# Side-chain edits in a minibinder against a TIM barrel protein

The target was a TIM barrel protein from Aerococcus urinaeequi.

Target sequence: MIGSCSVTFRDDSVDYIIDLAKEAGIQAIEWSSDNHLPKNDIAQAENVAQLMQEAGLTTSSYGTYYKLGSFDDFEPFIQIAQIVDASIIRVWAGEEGSADVDGEYREDIIEDANRIGKMASEANLSIALEYHMDTLTDTPASAQQLTQEITAPNAYL

Starting binder sequence: MRVYEVGGYRFEVADKDAELAPPVPEADLERLARLLRLFRKRRGRVFVIFPDGQIVYLDFEER

The two are predicted to dock like this:
Amino acid sequence: MIGSCSVTFRDDSVDYIIDLAKEAGIQAIEWSSDNHLPKNDIAQAENVAQLMQEAGLTTSSYGTYYKLGSFDDFEPFIQIAQIVDASIIRVWAGEEGSADVDGEYREDIIEDANRIGKMASEANLSIALEYHMDTLTDTPASAQQLTQEITAPNAYL
Amino acid sequence: MRVYEVGGYRFEVADKDAELAPPVPEADLERLARLLRLFRKRRGRVFVIFPDGQIVYLDFEER
Repeated sequence: MIGSCSVTFRDDSVDYIIDLAKEAGIQAIEWSSDNHLPKNDIAQAENVAQLMQEAGLTTSSYGTYYKLGSFDDFEPFIQIAQIVDASIIRVWAGEEGSADVDGEYREDIIEDANRIGKMASEANLSIALEYHMDTLTDTPASAQQLTQEITAPNAYL
Repeated sequence: MRVYEVGGYRFEVADKDAELAPPVPEADLERLARLLRLFRKRRGRVFVIFPDGQIVYLDFEER
């Protein structure tokens, strides 16, 4: 199955992105919380879900800018993912690179990952860690160590 | 192989997937390139889901 990420189409409407994906034979879309699927916007999520269903497309994942270690309210992201039938929520492993943090920072990331992992598991969702500079997943070694330290079974790279 | 050049595009497997990603068949990359050209996209991200459920992200850029 081949798909596209909605960040590629930041300036395009949901309708246009879906029409293009359908015409192109793209089968799935990852929707982003920064653009087309803001958290707490239930009406928008319901609109996207309806359009995806009518087009016969799958929401592969919900890409977010939730930062592990923030301990912010995660329920709004879960609610949006459930409405669009995404099974995966992508999050960021903090805001600082692995070489620039101490053990206490790392433990906060692990604790928050276990917290949101449990919440997601209760909703039959998985958590995926974004591989990115300025996060604890900025190198393969740090990313692998982090996934070993996180105990939630539904949190992975 | 971490980088593919197909159909006027350069596709690069995202760093998290580069060491573990299965090879993407060239025919699938040719289909992706054709679709991206039809929509006139110069750069962005696409993905492939393999039969085992693994999602592999590819960053693309028009060459």

All structures and binding effects described here were computed, and none was measured.

## Variant 1: R45->E

R45, in the binder's third strand, paired its backbone with target C5, hydrogen-bonded through its backbone to target T8, and formed a salt bridge with target E130. Under R45->E, predicted binding was essentially unaffected.

The glutamate lost those contacts and only grazed target T8. The contacts did not explain why so much could be given up at so little cost. The starting design remained the best design so far.

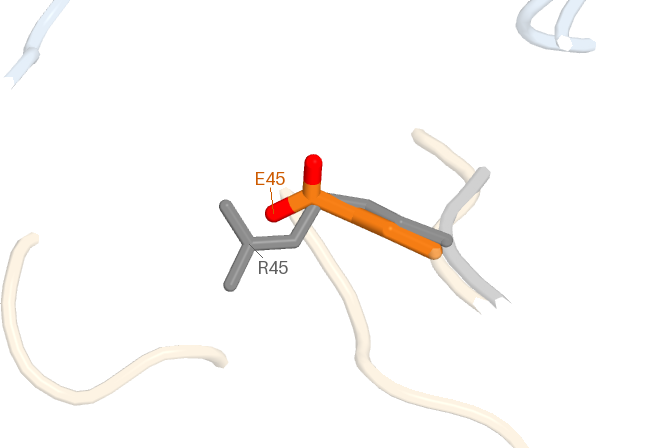
R45->E, with the old binder laid onto the new pose, the old side chain gray and the new one orange; target residues are blue in close-ups, but none is near enough to appear here. Only one of the repeated predictions is pictured each time, with dashes for its possible hydrogen bonds; the text follows the consensus of the predictions, so the two can differ.

## Variant 2: D15->S

D15, in the binder's second strand, rested against target Y131. Once D15->S was made, the binder was predicted to bind much as before.

The smaller serine had no stable contact with the target, while binder K16 reached target T137 and binder Y57 packed against target E30. Either the aspartate contributed little here or these contacts compensated. The edit was not kept.

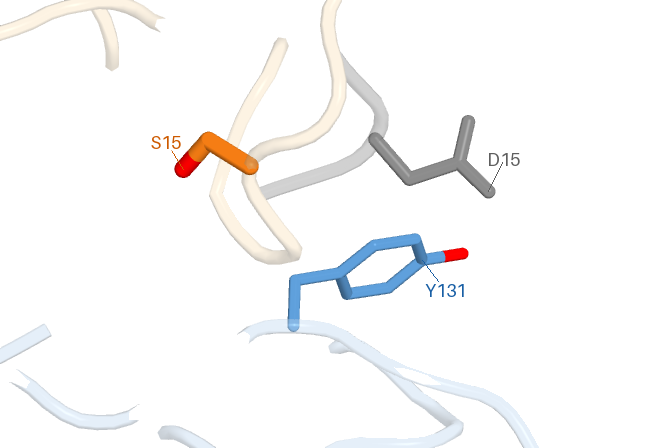
D15->S beside target Y131.

## Variant 3: K16->V

Binder K16, a loop residue, lay against target Y131 with its positive charge near that of target R90. After K16->V, the modelled binder held on about as tightly as the best design so far.

Valine removed the like-charge pairing but only brushed target Y131, so relief from repulsion may have been offset by poorer packing. The edit was set aside.

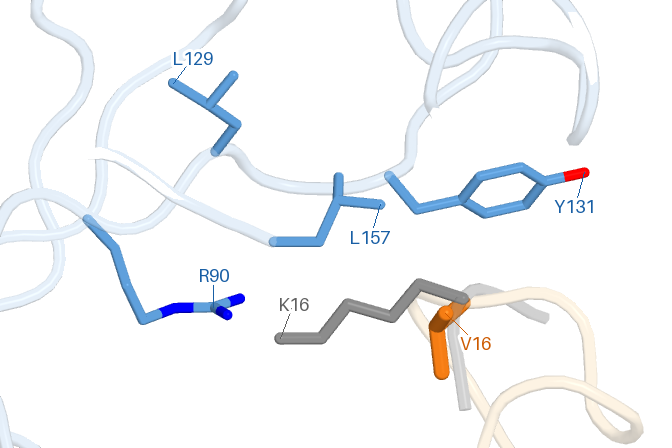
K16->V with target R90, L129, Y131 and L157.

## Variant 4: F39->R and K41->Y

Both edits fell in the loop after the binder's helix. F39 had packed against target L20, E23 and A24, while K41 touched target F9 and formed a salt bridge with target D12. Introducing F39->R and K41->Y lowered predicted binding.

The complex could not be modelled reliably, so the new contacts were unknown. Placing a charge on a largely nonpolar patch and removing the partner of target D12 were both plausible costs, but they could not be separated. Neither edit was kept.

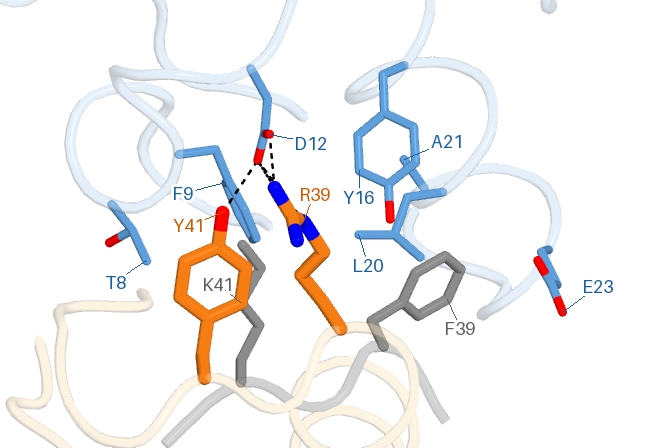
F39->R and K41->Y near target F9, D12, L20 and E23.

## Variant 5: K41->R

This edit exchanged binder K41, the lysine contacting target F9 and D12, for another positive residue. For K41->R, the computed result was that binding held.

Arginine preserved both contacts, as its similar length and charge would suggest, and added a hydrogen bond to the backbone of target T8. The binder also shifted: its L38 met target L20 and A24, while its F47 lost backbone pairing with target G3 and packing against target A28 and S60. Gains and losses may have cancelled, and lysine stayed.

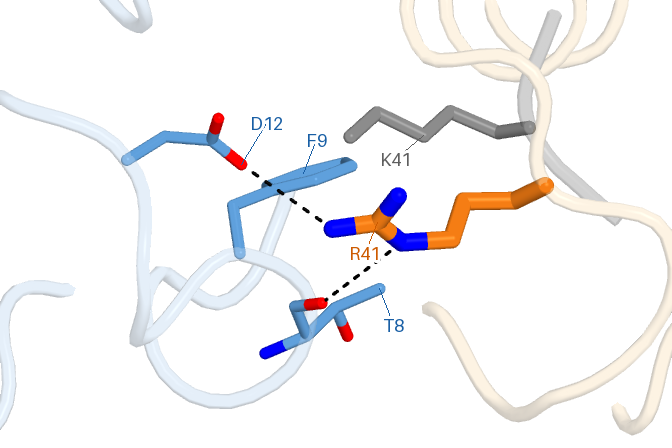
K41->R with target T8, F9 and D12.

## Variant 6: L35->A

L35, on the binder's helix, leaned against A24 in a target helix. Under L35->A, predicted binding was far better.

Although smaller, alanine touched both A24 and I26 of the target. Its neighbours gained too: binder R31 hydrogen-bonded to target Q27, binder L38 reached target A24, and binder F39 reached target S4. The leucine had probably acted as a spacer, keeping the helix from settling against the target. This variant became the best design so far.

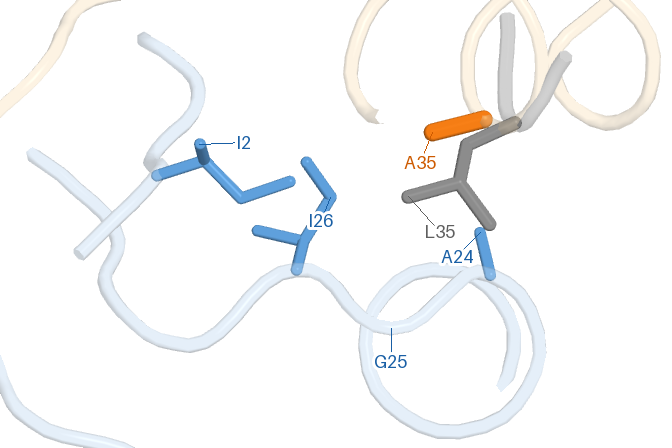
L35->A facing target I2, A24, G25 and I26.

## Variant 7: R31->Y and V46->A

On the binder's helix, R31 touched target I2 and hydrogen-bonded to target Q27; in its third strand, V46 lay against target S4. Once R31->Y and V46->A were in place, the binder was predicted to bind far more loosely.

Tyrosine retained target I2 and traded the Q27 bond for packing and a hydrogen bond at the backbone of target G25. Alanine only skimmed target G3, S4 and C5. A bulky ring on the helix, thinner packing along the strand, or both could have been responsible. The pair was dropped.

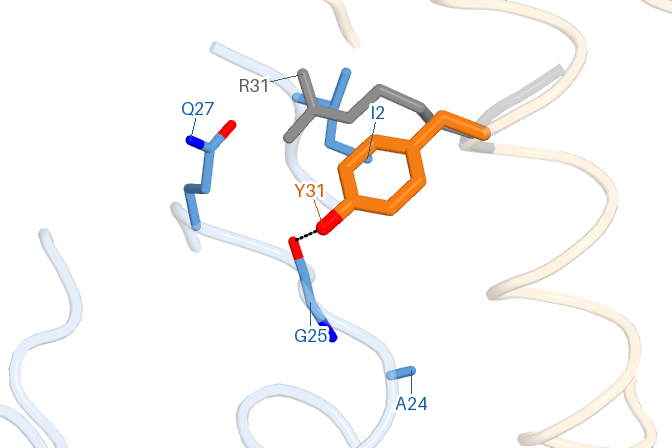
R31->Y with target I2, A24, G25 and Q27.

## Variant 8: R31->A

Here binder R31 was edited alone, removing the long side chain that reached target I2 and Q27. After R31->A, the predicted grip on the target was about that of the best design so far.

Alanine made only marginal contact with target I2, and binder Y57 lost a hydrogen bond to target S61. The arginine thus seemed dispensable, suggesting that its removal alone had not caused the previous variant's decline. The edit was not carried forward.

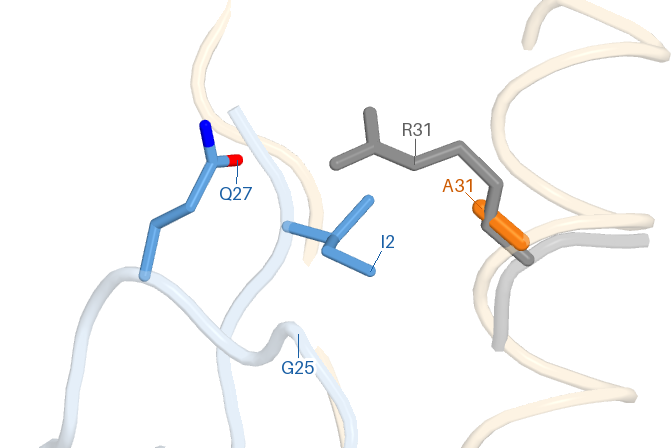
R31->A near target I2, G25 and Q27.

## Variant 9: F47->S

F47, in the binder's third strand, paired its backbone with target G3 and packed across target G3, S4, C5, A28, I29 and S60. Introducing F47->S sharply lowered predicted binding.

Serine formed hydrogen bonds with target S4 and C5, but the broad packing vanished. The binder moved, its helix leaving target I2 and Q27 and picking up contacts with target A24 and F9. The aromatic ring had likely anchored the pose by covering a surface that a small polar group could not. Phenylalanine was retained.

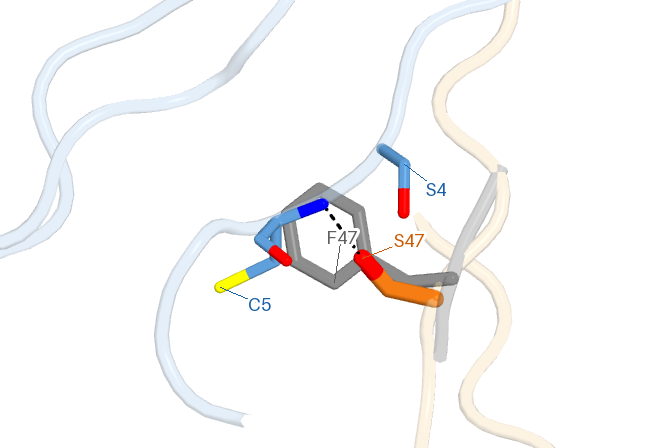
F47->S with target S4 and C5, the old binder superimposed on the new pose.

## Variant 10: D17->P and R40->P

These edits lay in separate binder loops. D17 only grazed target Y131 and P140, and R40 had no persistent target contact. With D17->P and R40->P together, computed binding improved.

Binder P17 packed against target Y131 and P140, while binder P40 lightly touched target F9, Y16 and L20. Binder D15 gained a salt bridge with target R90 and a hydrogen bond to the backbone of target Y131, though it also approached the like charge of target E130. Binder R45 lost its bridge to that glutamate. Proline restricts the backbone and may have held either loop in a shape suited to binding. Both edits entered the best design so far.

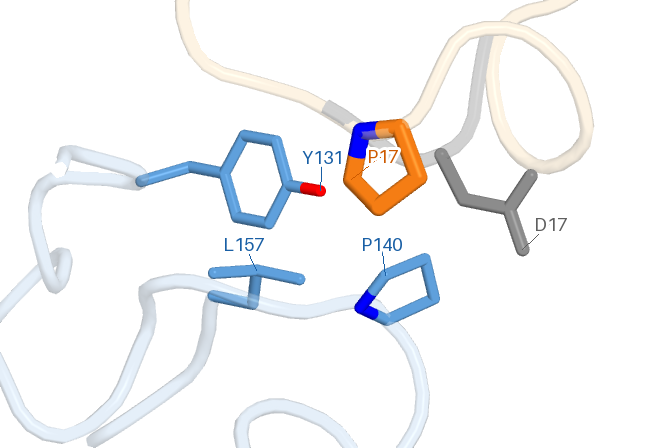
D17->P with target Y131, P140 and L157.

## Variant 11: P17->V

The newly installed binder P17 sat against target Y131 and P140. Under P17->V, predicted binding was worse.

Valine touched the same residues, but binder D15 lost its salt bridge with target R90 and its bond to target Y131. This suggested that proline supplied more than nonpolar surface, shaping the loop so that a neighbour could engage. P17 stayed.

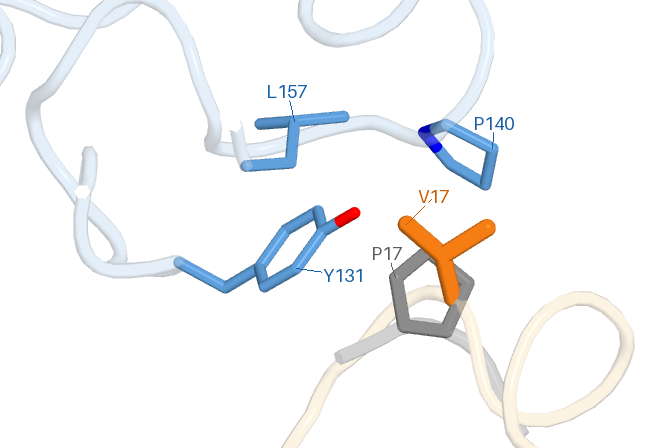
P17->V with target Y131, P140 and L157.

## Variant 12: D15->N

Binder D15 now bridged to target R90, bonded to the backbone of target Y131, and lay near the negative target E130. Once D15->N was introduced, the binder was expected to bind about as before.

Asparagine kept the hydrogen bond, and binder E19 came against target P140. Neutralising the side chain removed an attraction and a repulsion together, which may have balanced out. Aspartate was retained.

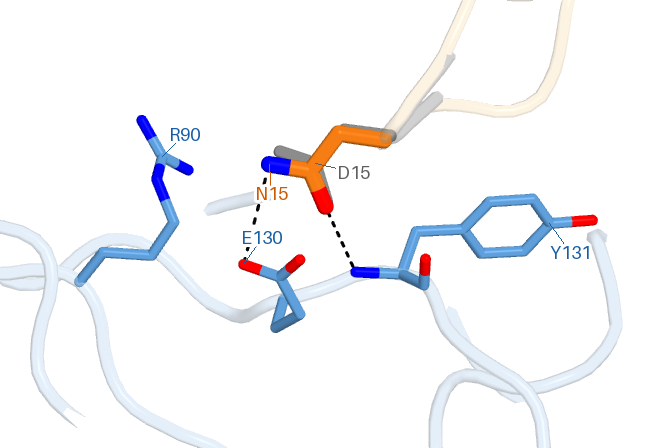
D15->N among target R90, E130 and Y131.

## Variant 13: P40->L and K41->W

In the loop after the binder's helix, P40 brushed target F9, Y16 and L20, while K41 packed against target T8 and F9 and paired with target D12. After P40->L and K41->W, the modelled binder held on far more loosely than the best design so far.

Leucine found no lasting contact, and tryptophan kept only target F9. The lost salt bridge and a more flexible loop were both possible causes, although neither edit was tested alone. Both were discarded.

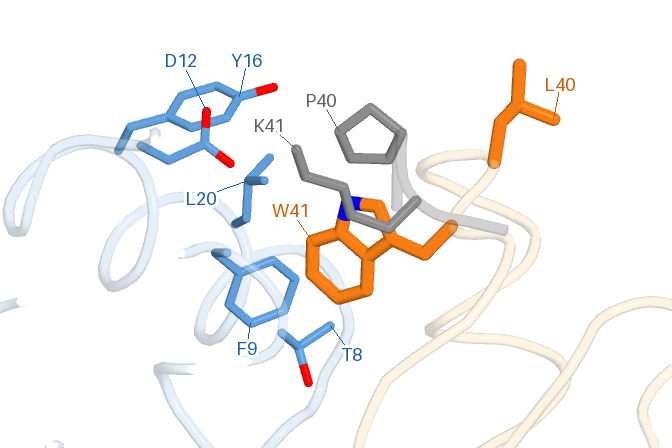
P40->L and K41->W with target T8, F9, D12, Y16 and L20.

## Variant 14: E19->L and R45->G

Binder loop residue E19 scarcely reached target P140. Binder R45 packed against target C5 and used its backbone to bond with target C5 and T8. Introducing E19->L and R45->G reduced predicted binding.

Leucine made no steady contact, whereas glycine preserved the backbone bonds. Binder V46 lost its packing against target S4, and binder D15 its bond to target Y131. Since glutamate had been tolerated at position 45, glycine's flexibility seemed a likelier cost than the missing charge, but the leucine could also have contributed. Neither edit was kept.

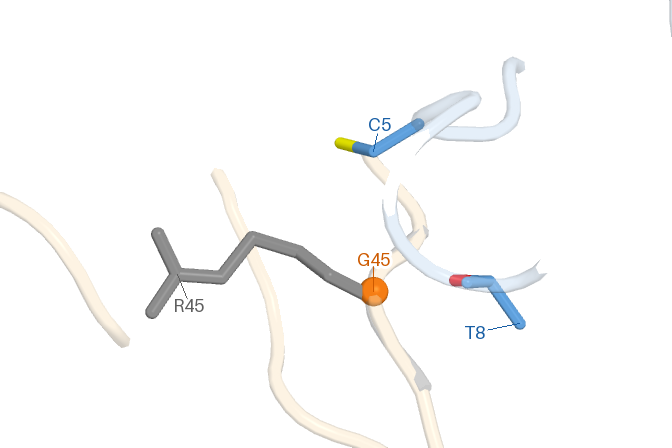
R45->G beside target C5 and T8.

## Variant 15: K16->P

By this stage, binder K16, just before P17 in the loop, made only glancing contact with target Y131. The predicted consequence of K16->P was improved binding.

Proline packed against target L157. Nearby, binder D15 settled onto target Y131 and no longer lay close to target E130, while binder E19 and L20 both met target P140. Valine had removed the same charge without benefit, albeit in an earlier design, so proline's constraint on the backbone was the likelier explanation. This variant became the best design so far.

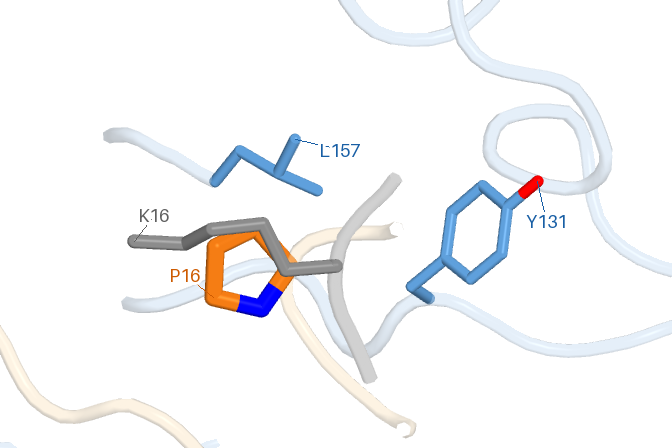
K16->P with target Y131 and L157.

## Variant 16: L32->H and A35->V

On the binder's helix, L32 touched target I2, and A35 fitted against target A24 and I26. Under L32->H and A35->V, computed binding was worse.

Both new residues kept those contacts, and histidine added target G3. However, binder L38 left target E23, and binder F39 and V46 left target S4. Valine may have propped the helix away, as the original L35 seemed to, although a polar histidine against target I2 was another possible cost. The pair was rejected.

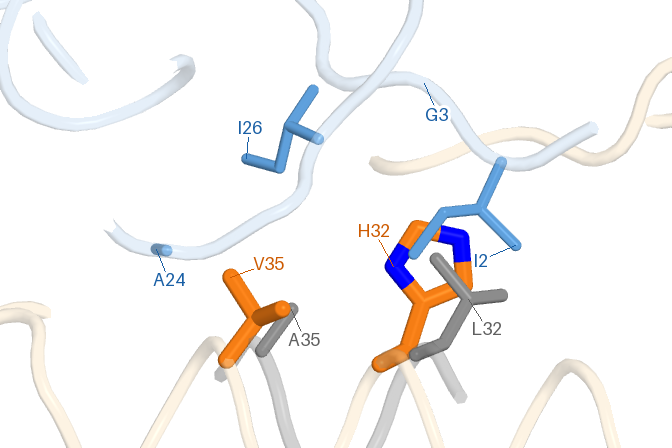
L32->H and A35->V facing target I2, G3, A24 and I26.

## Variant 17: D15->W

Binder D15 formed a salt bridge with target R90, packed against target Y131 and bonded to that tyrosine's backbone. Once D15->W was made, the binder was predicted to bind more loosely.

Tryptophan lay across target R90, E130 and Y131 but made neither polar interaction. Binder P16 also lost target L157, and binder L20 lost target P140. Serine and asparagine had been tolerated in earlier designs, so the large ring probably displaced the adjoining loop. The edit was not kept.

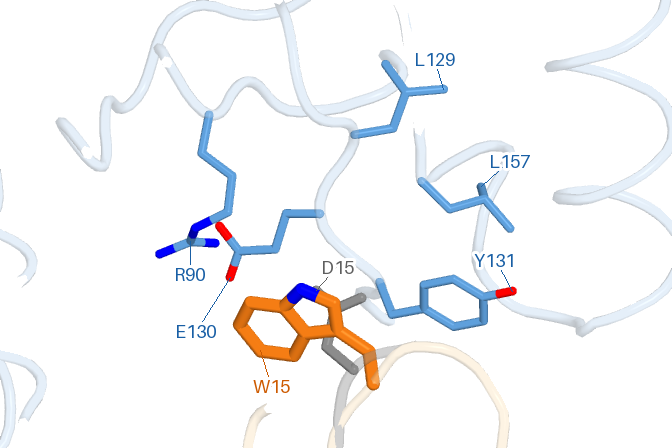
D15->W with target R90, L129, E130, Y131 and L157.

## The final design

The best design overall was variant 15, carrying K16->P, D17->P, L35->A and R40->P. It was predicted to bind far better than the starting design, and its interface was modelled with confidence.

Final binder sequence: MRVYEVGGYRFEVADPPAELAPPVPEADLERLARALRLFPKRRGRVFVIFPDGQIVYLDFEER

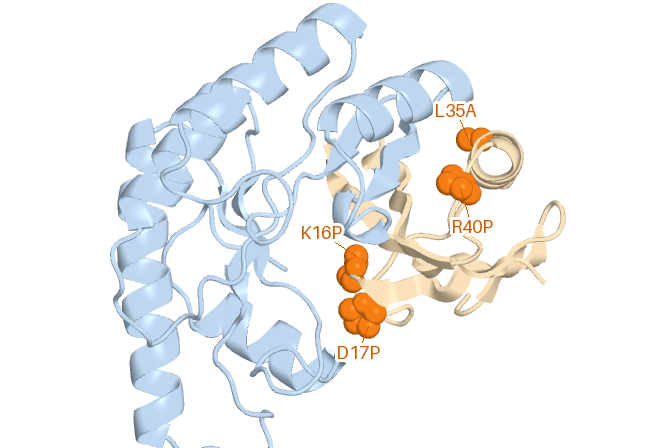
The final complex, with the target pale blue, the binder pale orange, and side chains that differ from the start as orange spheres.

## What this target wants from a binder

The predictions favored a binder strand paired with the beginning of the target chain, with binder positions 45, 47 and 49 making backbone hydrogen bonds to target C5, G3 and M1, respectively. At its centre, they strongly preferred a large aromatic residue, F47, to a small polar one.

On the binder's helix, they favored a very small side chain at position 35, where alanine fitted against target A24 and I26, flanked by nonpolar packing from binder L32, L38 and F39. At binder position 41, either lysine or arginine supplied a positive partner for target D12.

Near target Y131, P140 and L157, they favored prolines at binder positions 16 and 17, preceded by a compact hydrogen-bonding residue, aspartate or asparagine, at 15. Binder P40 was carried along without a test of its separate contribution, and the positive charges of binder R31 and R45 appeared optional.

The edits the predictions most directly argued against were extra bulk at binder positions 15 and 35 and loss of the rings at 17 and 47. Glycine in the paired strand, a charge at binder position 39 and an aromatic residue at 41 also warranted caution, though each was seen only alongside another edit.